Nanobody design against a Lacibacter lipocalin

The surface this nanobody covers is made mostly of β-strands and loops, where aromatic and aliphatic side chains lie among acidic ones. It belongs to a lipocalin family protein from Lacibacter. Every structure and every change in binding described here is computed, not measured.

Target sequence: MLRSTLKLLPFLFLVLFAANSCKKKSDPKSKTQLVTERDWKMTKFEVKENNNAWDDLLAGQPACDADDRHVFRTNNTYEINEGPSKCVPTDPQIVDNGTWSFGDNETKFIYDGIPFTIDQLDGNTLVISYTDNTSPPDVYYFKITFTH

Starting nanobody: QVQLVESGGGSVQAGGSLRLSCAASGKLYRIFNLGWFRQAPGKEREGVAALNTVVGTTYYADSVKGRFTVSLDNAKNTVYLQMNSLKPEDTALYYCAAGKFNNGPLDVPENYKYWGQGTQVTVSA

Numbering runs sequentially along each chain, not by an antibody scheme. Substitutions are always in the binder, and each design is compared with its parent, the best design so far.

1. Problem: What happens with T57I in CDR2 and Y114L in CDR3? Solution: The design ranks far worse. In the parent, binder Thr57 only grazes target Ser135, while binder Tyr114 hydrogen-bonds to target Asp96. Leucine cannot make that bond, but the complex is too uncertain to show new contacts or to separate the substitutions.

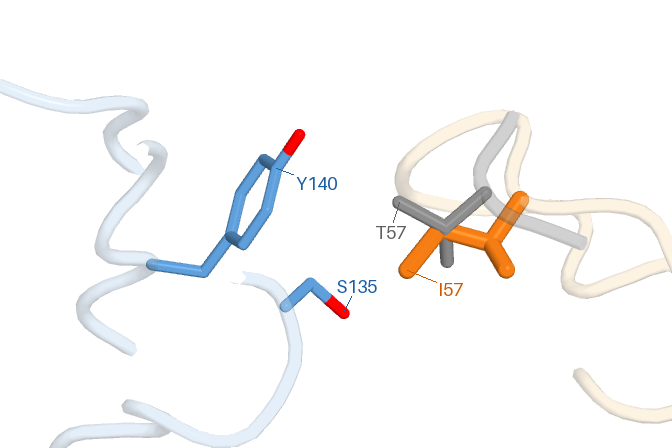
T57I near target Ser135 and Tyr140, with the old side chain gray, the new one orange and target residues blue. Throughout, dashed lines are the polar contacts of just the one model drawn; the text counts only contacts that most of the models share.

2. Problem: How does CDR1 take Y29W and F32P? Solution: The ranking is essentially unchanged. Trp29 keeps the tyrosine's contact with target Leu58 and trades target Asp65 for Gln61. Pro32 gives up the phenylalanine's hold on target Phe45 and Leu57, and the contacts do not explain why this costs so little.

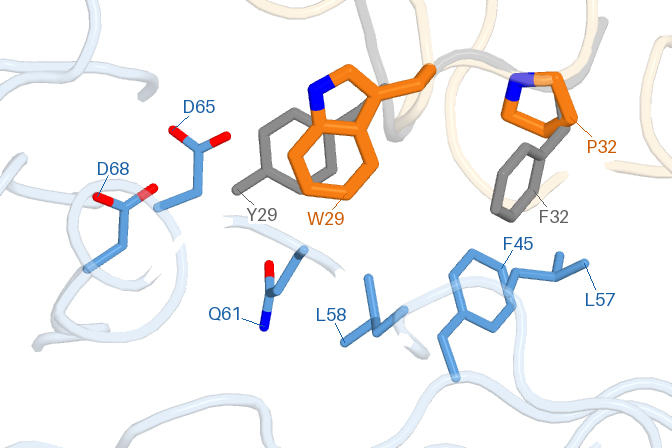
Y29W and F32P with target Phe45, Leu57, Leu58, Gln61 and Asp65.

3. Problem: What do F101W and G104I do in CDR3? Solution: The predicted effect is neutral. Binder Phe101 sits in a hydrophobic patch formed by target Phe45, Tyr111, Ile114, Phe116 and Ile144. Tryptophan keeps these partners and adds a hydrogen bond to target Asp112, while Ile104 loses the glycine's backbone bond to target Tyr130. Gain and loss may cancel.

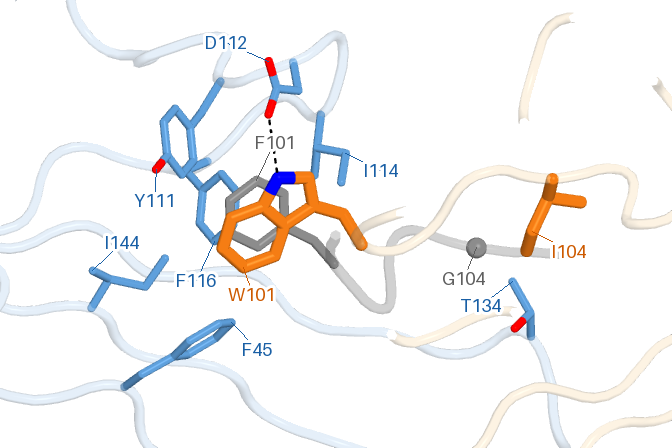
F101W and G104I with target Phe45, Tyr111, Asp112, Ile114 and Phe116.

4. Problem: And if F101W comes with V55A in CDR2 and Y114F? Solution: This design ranks level with the parent. The pose shifts, but Trp101 fills the same patch and Ala55 still meets target Tyr140. Phe114, lacking a hydroxyl, only brushes target Asp96. Binder Arg30 now forms a salt bridge with that aspartate, perhaps compensating.

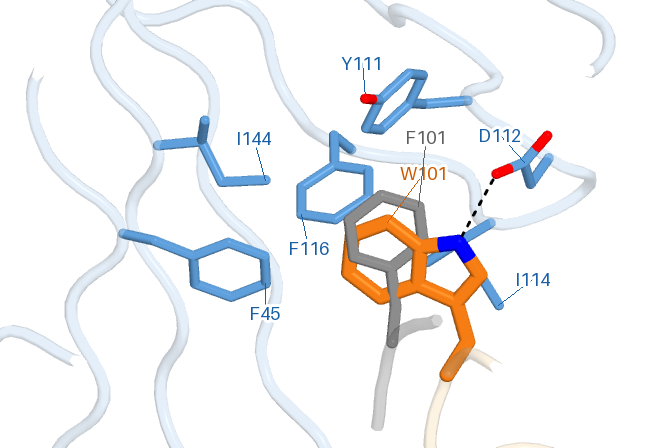
F101W among target Phe45, Tyr111, Ile114, Phe116 and Ile144.

5. Problem: What follows from F32Y, G104R and K113R? Solution: The predicted effect is negative. Binder Lys113 bridges target Asp96 and Asp112 and hydrogen-bonds to target Tyr78. Arginine keeps Asp96 and bonds to target Asn97 but lets the other partners go, so charge alone may not suffice here. Tyr32 also loses target Leu57, and Arg104 loses the backbone bond to target Tyr130.

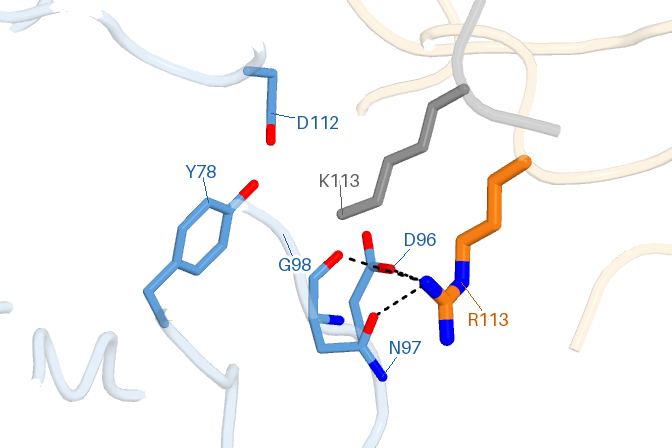
K113R beside target Tyr78, Asp96, Asn97 and Asp112.

6. Problem: How do K27H in CDR1 and G104N fare? Solution: They rank worse. Binder Lys27 forms salt bridges with target Asp65, Asp68 and Glu82. Histidine, shorter and mostly neutral, offers only hydrogen bonds to Asp65 and Glu82, probably a poorer match for this acidic cluster. The pose also moves, and Asn104 finds no lasting partner.

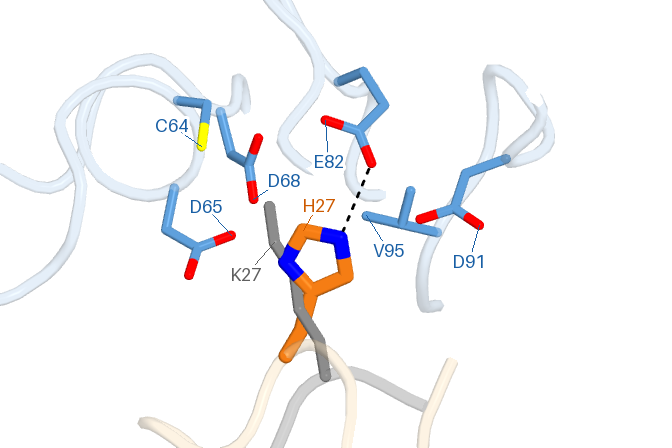
K27H with target Asp65, Asp68, Glu82 and Val95.

7. Problem: What comes of combining Y29R, F101Y and G104H? Solution: The combination ranks below the parent. Tyr101 leaves target Phe45, Tyr111, Phe116 and Ile144 and hydrogen-bonds to target Asp132, which suggests that its hydroxyl draws the ring out of the patch. Arg29 swaps target Leu58 and Asp65 for Gln61 and the Leu57 backbone, and His104 makes no stable contact.

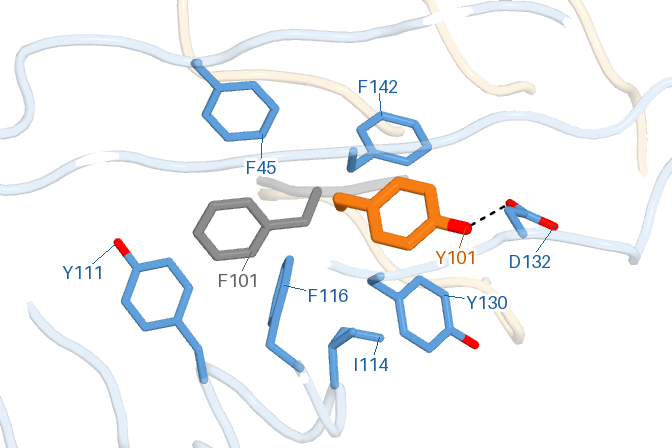
F101Y with target Phe45, Tyr111, Ile114, Tyr130, Asp132 and Phe142.

8. Problem: What is the effect of P105A, K113A and Y114F in CDR3? Solution: It is predicted to be negative. Ala113 loses all the lysine's contacts, Phe114 cannot hydrogen-bond to target Asp96, and Ala105 loses target Thr134. Binder Arg30 again reaches Asp96 in a shifted pose. Since Y114F is tolerated in design 4, the missing lysine is a plausible cause, though it is not isolated.

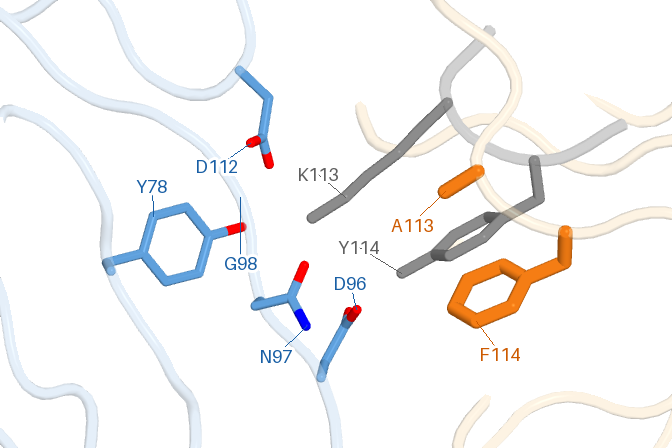
K113A and Y114F near target Tyr78, Asp96, Asn97 and Asp112.

9. Problem: Where do N103G and Y114L leave the design? Solution: It ranks worse. Binder Asn103 rests against target Ile114 and Tyr130, whereas glycine makes just a backbone bond to target Asp132. Leu114 is out of touch with target Asp96, and in the altered pose binder Phe32 leaves target Phe45 and Leu57. Either substitution could be responsible.

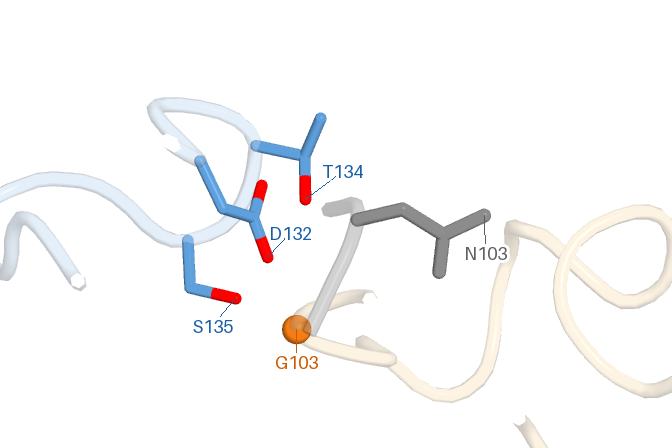
N103G near target Asp132, Thr134 and Ser135, with the old binder laid onto the new pose.

10. Problem: How does CDR1 respond to L28T and R30G? Solution: The design ranks better and becomes the parent. Binder Leu28 has no regular partner, but threonine brings a hydroxyl that bonds to target Asp96. Gly30 gives up the arginine's contact with target Met42, while binder Tyr29 settles against target Met42, His70 and Ile80. Removing the long side chain may make room for this ring.

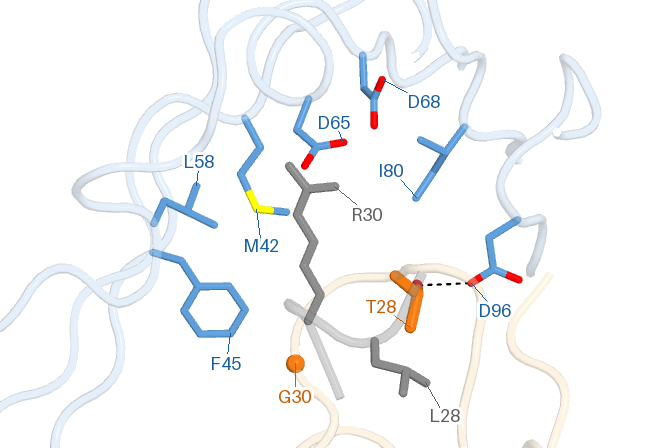
L28T and R30G with target Met42, Phe45, Ile80 and Asp96.

11. Problem: What do G30T and Y114L do to this parent? Solution: The predicted effect is strongly negative. Gly30 skims target Phe45 and Tyr114 bonds to target Asp96, but neither replacement holds any contact. Binder Thr28 loses Asp96 too. Every design with Leu114 has ranked lower, which casts suspicion on it, although it never appears alone.

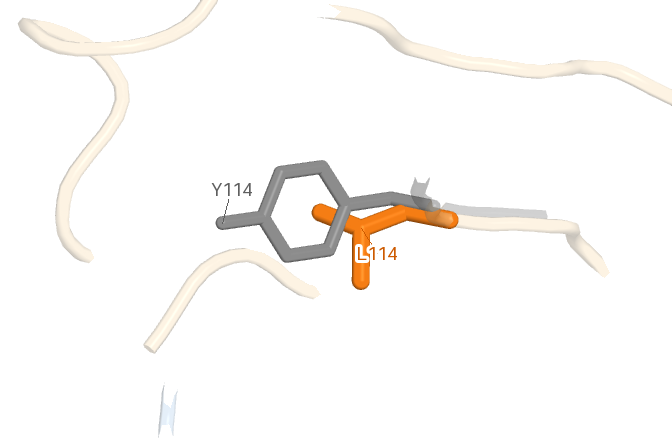
Y114L, with the old binder laid onto the new pose and no target residue close enough to draw.

12. Problem: What about Y29S, F101Y and Y114W together? Solution: They rank far worse. Ser29 bonds to target Gln61 but abandons the tyrosine's broad contact with target Met42, Leu58, His70 and Ile80. Tyr101 again turns from most of the hydrophobic patch toward target Asp132, and Trp114 touches target Asp96 without a hydrogen bond. The pose shifts, and lost nonpolar contact probably contributes to the drop.

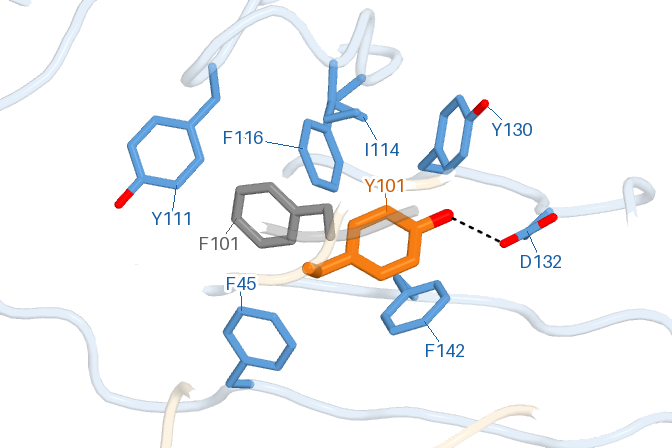
F101Y with target Phe45, Ile114, Phe116, Asp132 and Phe142.

13. Problem: How do F101G and N102E affect CDR3? Solution: The result is a large fall in rank. Glycine leaves the hydrophobic patch without its ring, merely grazing target Asp112 and Ile114. Glu102 loses the asparagine's bonds to target Tyr130 and Asp132 and, as the pose changes, pairs with the backbone of target Asp112. The emptied patch and an added negative charge on an acidic surface may both count.

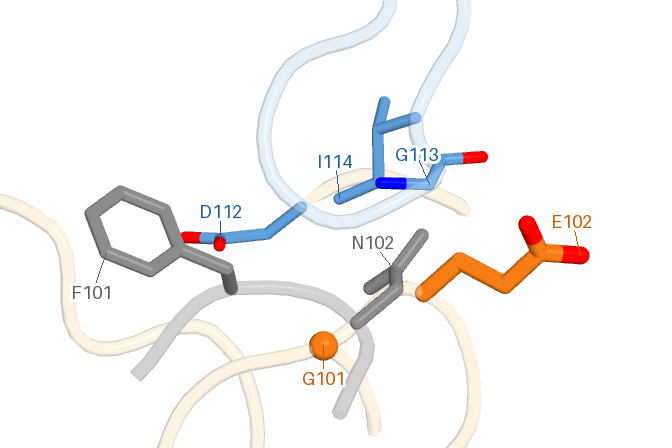
F101G and N102E near target Asp112, Gly113 and Ile114, with the old binder laid onto the new pose.

14. Problem: What is predicted for F32L and T57P? Solution: A negative effect. Leu32 keeps target Phe45 and Phe142 but misses Leu57, while Pro57 lies closer against target Ser135 than threonine does. These local changes look modest, so the cost may lie elsewhere: binder Thr28 loses target Asp96, and binder Tyr29 loses target His70.

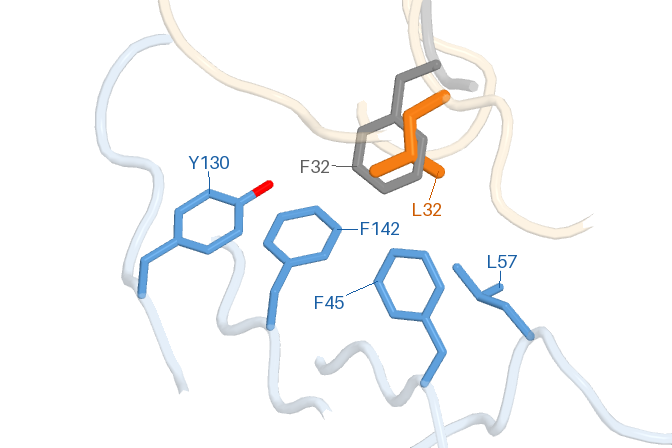
F32L with target Phe45, Leu57, Tyr130 and Phe142.

15. Problem: What happens with N33G in CDR1 and N102S and P105G in CDR3? Solution: The predicted effect is positive, and all three are carried forward. The local contacts do not explain it: position 33 stays clear of the target, Ser102 drops the bonds to target Tyr130 and Asp132, and Gly105 only brushes target Ser135. Smaller residues may let the loops reseat. In the new pose, binder Phe32 gains target Val47 and Tyr140, and binder Asn52 bonds to that tyrosine, although binder Thr28 loses target Asp96.

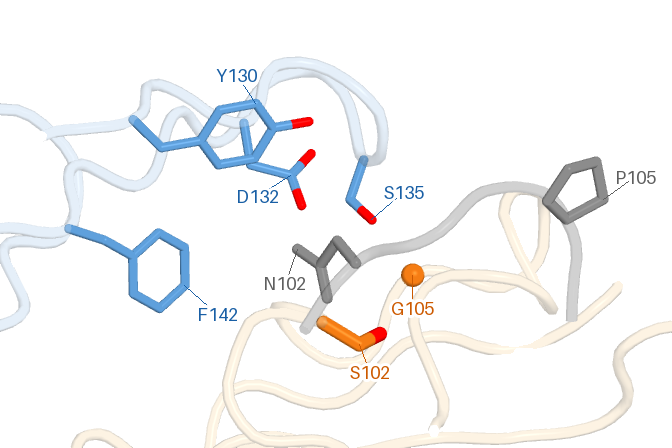
N102S and P105G near target Tyr130, Asp132, Ser135 and Phe142.

16. Problem: How do K100P and N111Q in CDR3 fare? Solution: The design ranks better, and both are kept. Pro100 retains the lysine's contact with target Phe45 and may stiffen the loop. Binder Asn111 scarcely reaches target Asp132, but the longer glutamine hydrogen-bonds to it. Binder Thr28 regains target Asp96, and binder Tyr29 gains target Met42 and Phe45. Neither substitution can be credited alone.

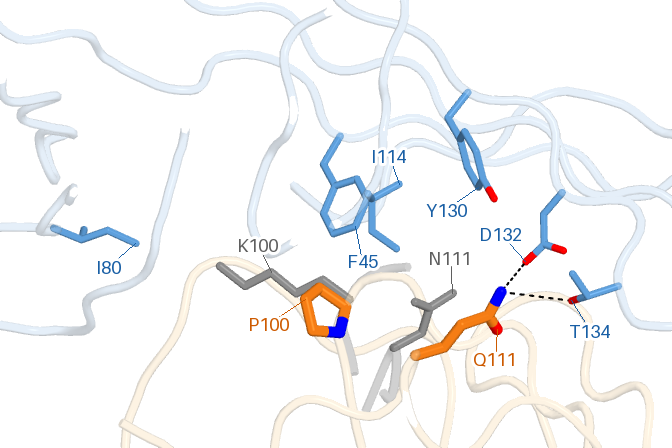
K100P and N111Q with target Phe45, Ile114, Tyr130 and Asp132.

Design 16 is the best overall. It carries L28T, R30G, N33G, K100P, N102S, P105G and N111Q, ranks far better than the start, and has a confidently predicted interface.

Final nanobody: QVQLVESGGGSVQAGGSLRLSCAASGKTYGIFGLGWFRQAPGKEREGVAALNTVVGTTYYADSVKGRFTVSLDNAKNTVYLQMNSLKPEDTALYYCAAGPFSNGGLDVPEQYKYWGQGTQVTVSA

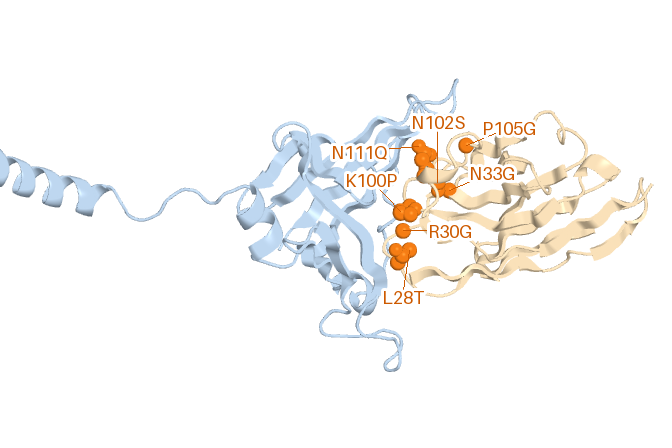
The final complex, with the target pale blue, the binder pale orange and side chains that differ from the start as orange spheres.

What does this target want from a binder? The predictions favor aromatic rings on its hydrophobic surface. Binder position 101 suits phenylalanine, or tryptophan, against target Phe45, Tyr111, Ile114, Phe116 and Ile144. Binder Tyr29 covers target Met42, Phe45 and Ile80. Binder Phe32 meets target Val47, Tyr140 and Phe142, though one design does without it at no net cost.

For the acidic residues, the predictions favor lysines and hydrogen-bond donors: binder Lys27 for target Asp65, Asp68 and Glu82, binder Lys113 for target Asp96 and Asp112, binder Thr28 and Tyr114 for target Asp96, and binder Asn103 and Gln111 for target Asp132. Small residues at binder positions 30, 33, 102 and 105, and proline at 100, accompany the gains.

They disfavor designs with tyrosine or glycine at binder position 101, leucine at 114, arginine or serine at 29, a polar replacement for Gly104, or a replacement for Lys27 or Lys113. Because the substitutions come in groups, each of these preferences is an inference.